# A helical minibinder against a DUF192 protein

The starting design is a 63-residue minibinder with three helices, and the model cannot settle on how it sits against its target, a DUF192 domain-containing protein from a Chloroflexota bacterium. All structures and binding effects here are computational predictions, with no experimental measurements behind them.

Target sequence: MHTGKLQRQGAPEPLLTQVSWCDRFFCKLAGLMFRVRLDDGEGLMFVYPTATRANATIHMMFMFMSIATIWMDDDFKVVDKAHAKPWRLAYAPSQPARYVLETHPSLLDQIEIGDQLEFIPS

Starting design: DPDMAEFLVYLAEGIRNKDVELLNEAEALLEEMAEEHGDSIDDEDREFIERAREQFRILKAQI

The two are predicted to dock like this:
């Protein structure tokens, strides 16, 4: 699974420095299950073929920590965000999303709906 | 994905109800999905699958 940085479009500094690009079946199944912490700058980006609400719905079963969930459209524009808590059945975006980022809850205060982001592969 | 959703339902219900049969069904689905997607499995996927197998063993031993 390859990694990259996430930043606001055109910004000089990244928001996250170690974002794993998850475009395969088993990494989507696994998510961050069984993790008790994230490393600094770490995130997991779920990548879907198209923007939908159904595919972008996440589950928190077997999650032992709270996370930020950030939903983005085809252009990496933020369409929704949530503070996802352990052992909840589902969190769905209010709009179709092609990318779903899971990361530190502290990012929720740094990201607003409508923000234009970009992913820079390492 | 219907297989992923079914897997999670069997797993959650198996744990909640301490039901070995539901845990066995979840485990069988994991193995089916591993077989079905075998050509696209990388090293990280294999590590997750091994960890999940270990968790099934632990969960069933606790019943």
């Amino acid at each position: 699974m390859h990694t990259g940085k996430l930043q606001r479009q055109g910004a000089p500094e990244p928001l996250l420095t170690q974002v794993s690009w998850c475009d395969r079946f088993f990494c989507k199944l696994a998510g961050l299950m069984f993790r008790v912490r994230l490393d600094d700058g770490e995130g997991l980006m779920f990548v879907y073929p198209t923007a939908t609400r159904a595919n972008a719905t996440i589950h928190m079963m077997f999650m032992f920590m709270s996370i930020a969930t950030i939903w983005m459209d085809d252009d990496f524009k933020v369409v929704d965000k949530a503070h996802a808590k352990p052992w909840r059945l589902a969190y769905a975006p209010s709009q179709p999303a092609r990318y779903v980022l899971e990361t530190h809850p502290s990012l929720l205060d740094q990201i607003e709906i409508g923000d234009q982001l970009e992913f820079i592969p390492s | 994905d219907p297989d992923m959703a079914e897997f999670l339902v069997y797993l959650a219900e198996g744990i909640r109800n301490k039901d070995v049969e539901l845990l066995n069904e979840a485990e069988a689905l994991l193995e089916e999905m591993a077989e079905e997607h075998g050509d696209s499995i990388d090293d990280e996927d294999r590590e997750f699958i091994e960890r999940a197998r270990e968790q099934f063993r632990i969960l069933k031993a606790q019943i």

Each trial mutates the template, meaning the best design so far, and is compared with it. Mutations are always in the binder, and target residues are labelled as such.

## The edge near target R24

Trial 1 combines F7R in helix 1 with D42K in a loop. With the starting pose unresolved, neither original residue has known partners. The pair is predicted to weaken binding. The variant has no reliable pose either, so contacts cannot explain the decline, and the starting design remains the template.

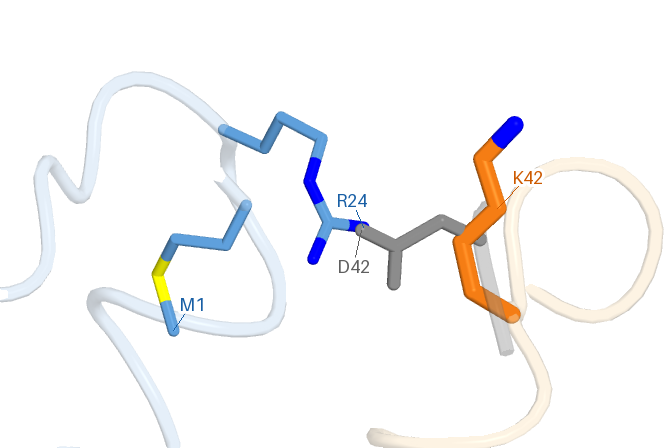
D42K near target M1 and R24, with the old side chain in gray, the new one in orange and target residues in blue. Here and below, any dashes link polar atoms that lie close in one sampled model; a bond that most other predictions lack is treated as absent in the text.

Trial 2 makes S40E in helix 2 and Q55I in helix 3, again at positions with no assignable contacts. Predicted affinity rises sharply, and both mutations enter the template. A defined pose now emerges: E40 packs against target R24 and hydrogen-bonds to the backbone of target F25, while I55 has no consistent partner. Glutamate reaches farther than serine and complements arginine's charge, so it may anchor this edge, although its effect is not separated from that of Q55I.

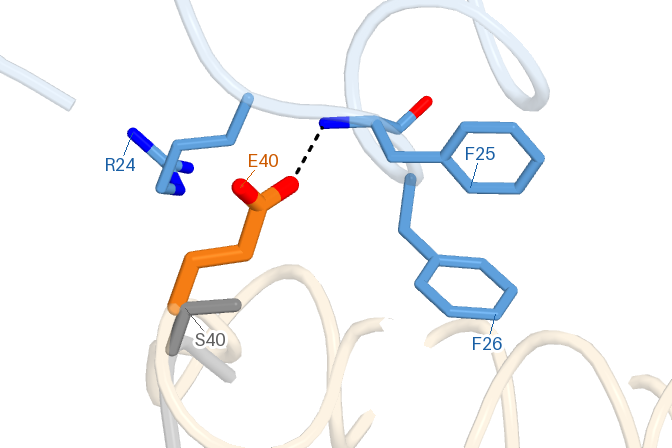
S40E with target R24, F25 and F26.

## Around target F25 and F34

Trial 3 pairs L11M in helix 1 with M33S in helix 2. L11 rests on target F62, and the binder's M33 on target F25. Computed binding goes down steeply, and the pair is dropped. The model can no longer place the binder. Serine is probably too small and polar to cover an aromatic ring, though the more flexible side chain at position 11 may also contribute.

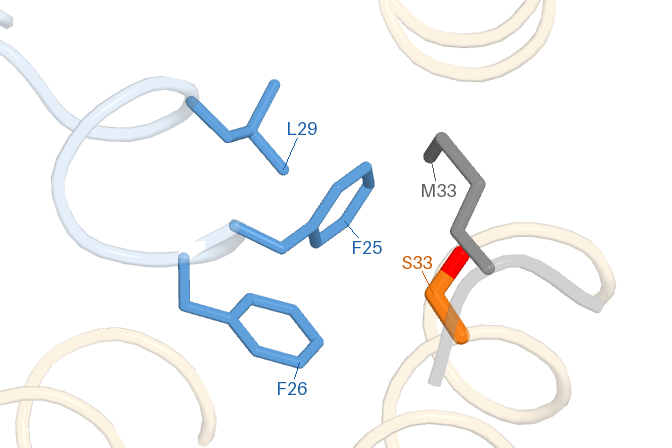
M33S with target F25, F26 and L29.

Trial 4 introduces M4Q, E32Q and I41T. M4, in helix 1, lies against target F25, K28 and L29, and the loop residue I41 against target F26. E32, in helix 2, has no regular partner. Predicted affinity is essentially unchanged, so the template stays. Q4 still packs on target F25 and L29 and adds a hydrogen bond to the backbone of the former. T41 only grazes target F26, and E44 loses a hydrogen bond to the backbone of target M1. The gains and losses may cancel.

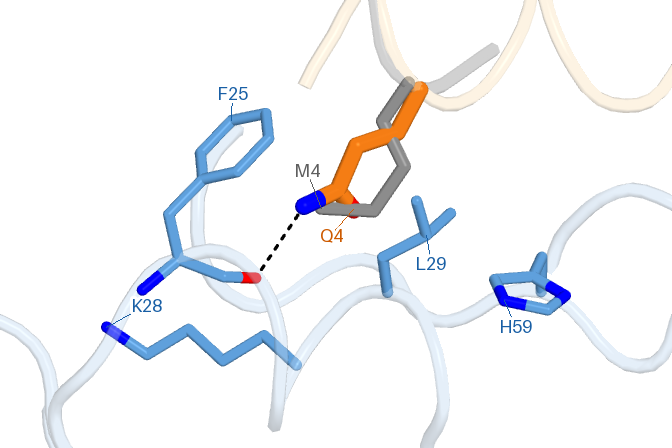
M4Q with target F25, K28, L29 and H59.

Trial 5 tests A52M alone, at a helix 3 position where alanine makes no lasting contact with the target. This variant is expected to be a much stronger binder and becomes the template. M52 reaches target F34, I55 joins it there, and F48 picks up target M33. The long, flexible, nonpolar side chain seems to fill a gap and extend the hydrophobic interface along helix 3.

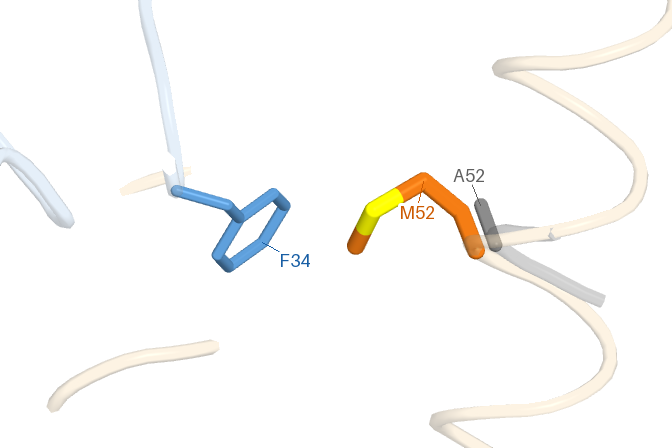
A52M with target F34.

## The faces meeting target F62 and F26

Trial 6 brings together D1A, L8N and M52Y. D1, at the N-terminus, just brushes target F25. L8, in helix 1, sits among target L29, H59, M61 and F62, and M52 covers target F34. These mutations are predicted to weaken binding greatly and are discarded. No dependable pose remains. Asparagine would put a polar amide in a mostly nonpolar site, and a rigid tyrosine may not fit where methionine does, so either could be responsible.

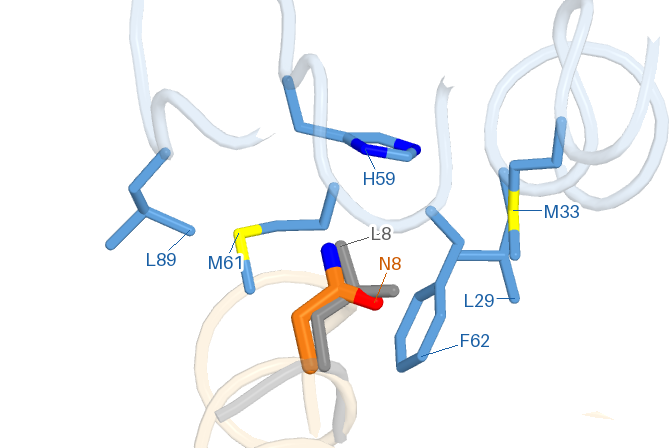
L8N, with the variant laid onto the earlier design's pose, beside target L29, M33, H59, M61, F62 and L89.

Trial 7 makes L11K and A12E in helix 1 and I49S in helix 3. L11 contacts target F62, A12 lightly touches target M61 and F62, and I49 packs against target F26. Predicted affinity falls a long way, and the template is retained. The binder's placement becomes uncertain, plausibly because two charges and a hydroxyl replace nonpolar groups facing hydrophobic patches.

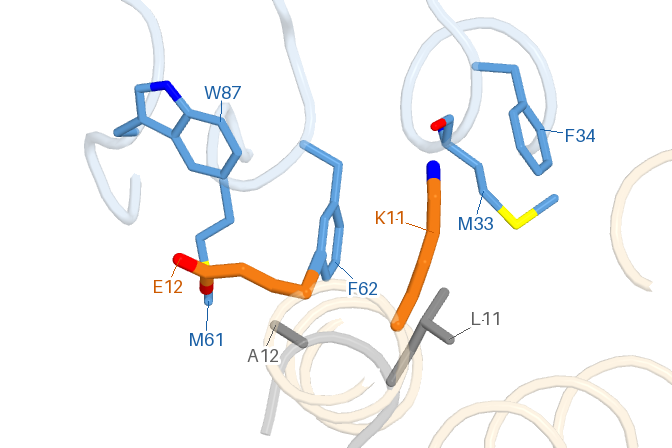
L11K and A12E with target M33, F34, M61, F62 and W87.

Trial 8 combines L11I, A34M and M52V. The original residues meet target F62, F26 and F34 respectively, with A34 doing so from helix 2. Computed binding goes down substantially, and none is kept. I11 and the new M34 retain their partners, and L30 now packs on target F26, but V52 has no steady contact. L8 also loses target L29, V9 loses target L89, and D42 stops packing on target R24. Valine is probably too short at position 52, as alanine appears to be, and the other mutations may shift the fit.

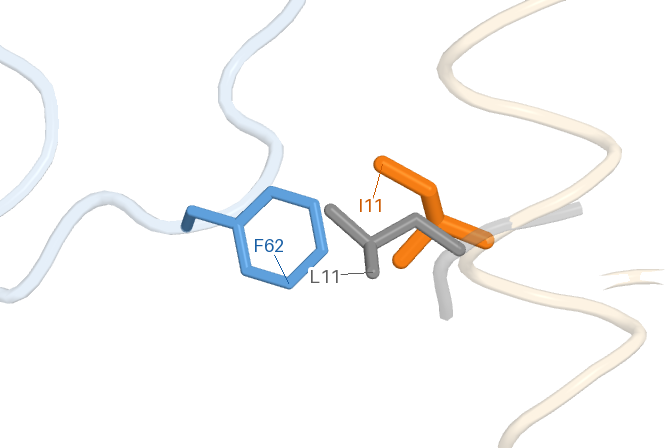
L11I with target F62.

Trial 9 tries F7M, L30Y and E40Y. F7 leans on target L29, L30 in helix 2 skims target F26, and E40 holds target R24 and the backbone of target F25. The result is expected to be a far weaker binder and is set aside. Its pose is unresolved. Losing the acid beside the arginine is one plausible cause, but the smaller residue at 7 and the bulkier one at 30 could matter too.

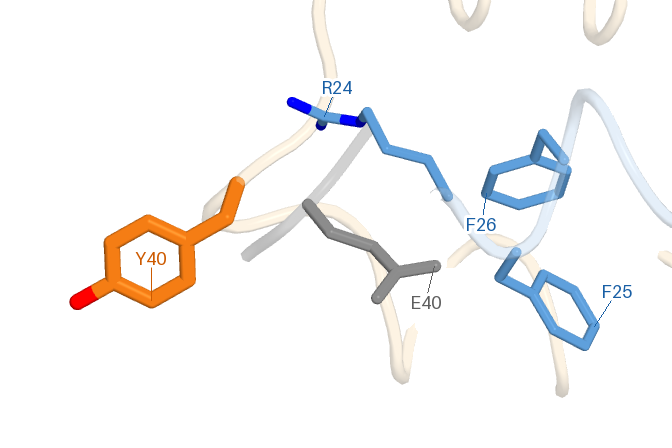
E40Y with target R24, F25 and F26.

Trial 10 makes two conservative mutations, I15L and I63V. I15, in helix 1, packs against target F62, while the C-terminal I63 has no stable contact. Predicted affinity decreases, so the template stands. L15 still meets target F62 and V63 still lacks a partner, leaving no evident explanation in the contacts.

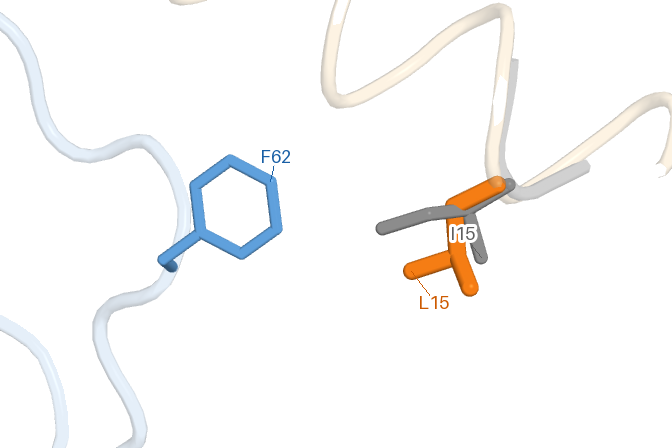
I15L with target F62.

Trial 11 applies A34P and I49D to two residues that both pack against target F26. The pair is predicted to weaken binding severely and is not carried forward. The model finds no convincing pose. Proline may disrupt helix 2, and aspartate would be costly to bury against a phenylalanine.

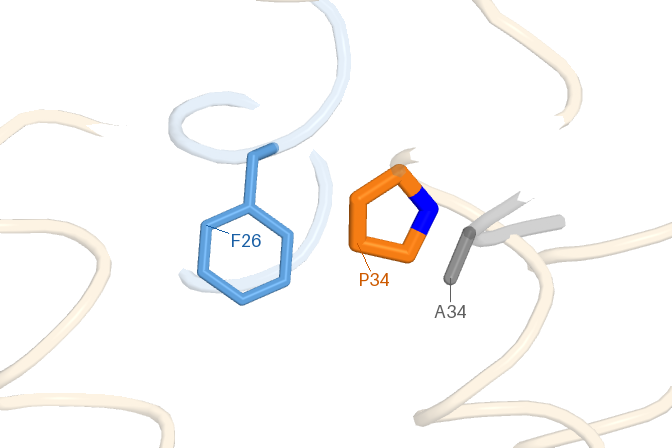
A34P with target F26.

## The N-terminus and the rim by target F25 and C27

Trial 12 makes D1S, L29K in helix 2 and F56I in helix 3. D1 grazes target F25, and the other two have no persistent target contacts. Predicted affinity increases, and all three join the template. S1 still only grazes target F25, K29 and I56 have no steady partners, and I55 loses its contact with target F34. The contacts do not account for the gain, which might come from the binder's own packing or charge.

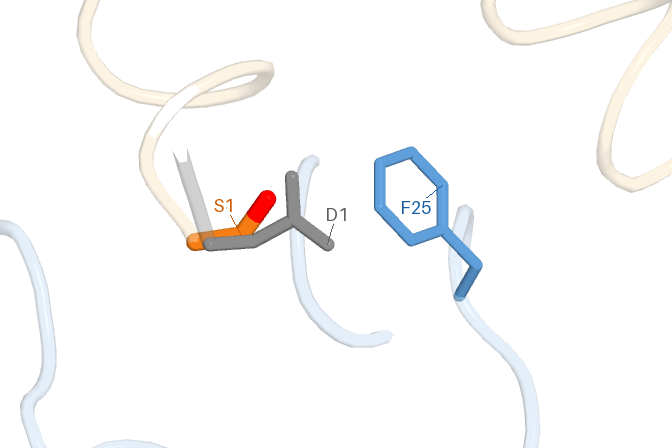
D1S with target F25.

Trial 13 tests M33E alone, replacing the binder methionine that lies on target F25. Predicted affinity falls steeply, and methionine stays. E33 touches target F25 and F26, and D3 now meets target F25, while D45 loses its hydrogen bond to the backbone of target C27. Burying a carboxylate against aromatic rings probably costs more than the added contact returns. Together with the serine in trial 3, this suggests that position 33 needs a nonpolar side chain.

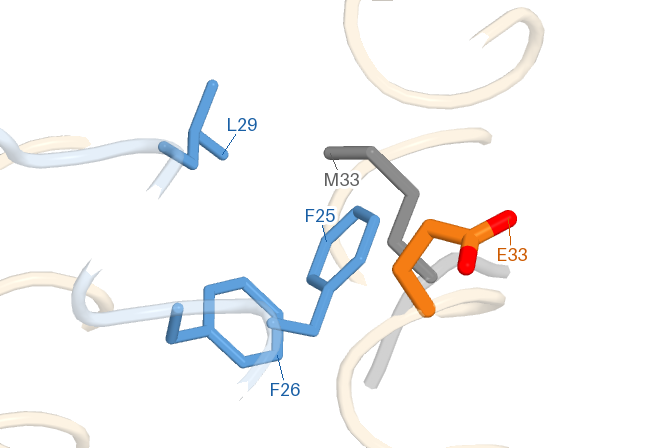
M33E with target F25, F26 and L29.

Trial 14 introduces two tryptophans, S1W and E44W. S1 is in marginal contact with target F25, while E44, in helix 3, packs on target M1 and forms a salt bridge with target R24. Computed binding goes down markedly, so neither is adopted. W1 packs on target T57 and hydrogen-bonds to its backbone, and W44 spreads over target M1, C27 and A30. However, the salt bridge is gone, as is the hydrogen bond from D45 to target C27. The extra surface may be a poor trade for the charge pairing.

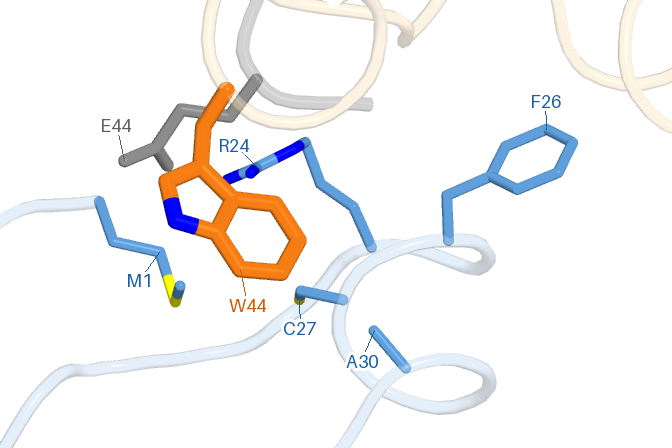
E44W with target M1, R24, F26, C27 and A30.

## The contacts at target F62 and R24

Trial 15 revisits I15L by itself, where isoleucine packs on target F62. Predicted affinity holds about level, and the template is unchanged. L15 makes only light contact with that ring, and D45 again loses its bond to target C27, so that loss alone need not be costly. The result suggests that I63V contributed to the decline in trial 10, although the template has changed since then.

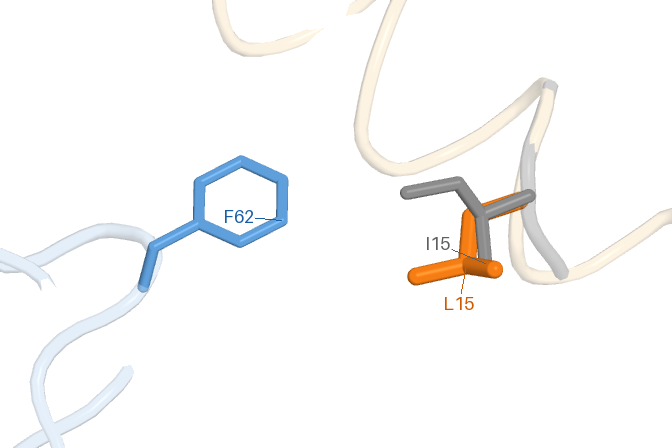
I15L with target F62.

Trial 16 pairs L11V with D45E. L11 packs on target F62. D45, in helix 3, forms a salt bridge with target R24, packs on target F26 and hydrogen-bonds to the backbone of target C27. The variant is expected to be a much weaker binder and is not kept. E45 preserves those interactions and also packs on target C27. H37 gains target F26, R51 gains target F34, and E40 adds a backbone hydrogen bond to target R24. V11 still touches target F62, but L8 and I15 both lose it. The shorter valine or the longer acid may tilt helix 1 away from this ring.

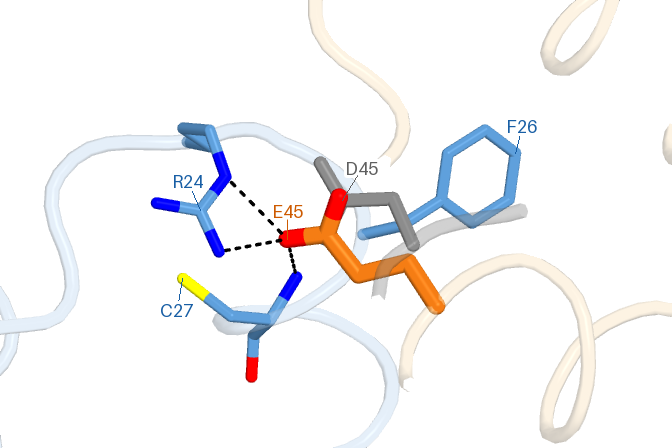
D45E with target R24, F26 and C27.

## The whole interface

The best design comes from trial 12 and carries D1S, L29K, S40E, A52M, Q55I and F56I. It has a confidently modelled interface and is expected to be a far stronger binder than the starting design.

Final design: SPDMAEFLVYLAEGIRNKDVELLNEAEAKLEEMAEEHGDEIDDEDREFIERMREIIRILKAQI

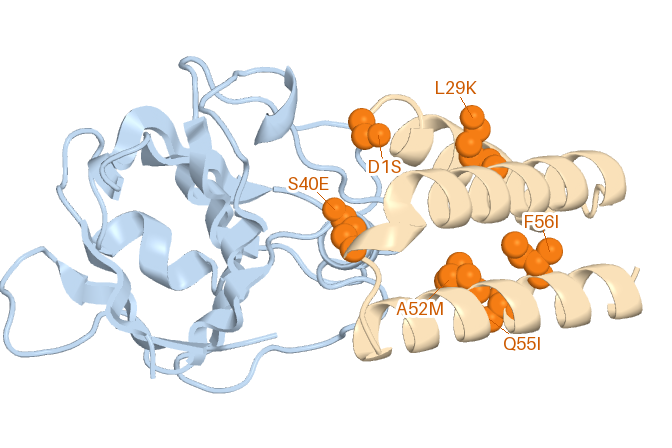
The final complex, with the target in pale blue, the binder in pale orange and the side chains that differ from the start as orange spheres.

The predictions favor a broad nonpolar face over the target's exposed phenylalanines. Binder L8, L11 and I15 cover target F62, while M4, F7 and L8 meet target L29. Binder M33 and H37 lie on target F25, and A34, I41, F48 and I49 surround target F26. The clearest evidence, from single mutations, favors methionine over alanine at position 52, where it reaches target F34, and methionine over glutamate at position 33.

At the rim, the predictions favor acidic side chains around target R24: E40 packs against it, and D42, E44 and D45 form salt bridges with it. Positions 4, 15 and 41 appear to allow some variation. The changes to avoid, judged mostly from combined mutations, are charged or small polar residues on the hydrophobic face, proline within helix 2, aromatics in place of the rim acids, and a short side chain at 52. Leucine is the safest choice at 11, since every variant replacing it is predicted to bind much more weakly, though none tests that position alone.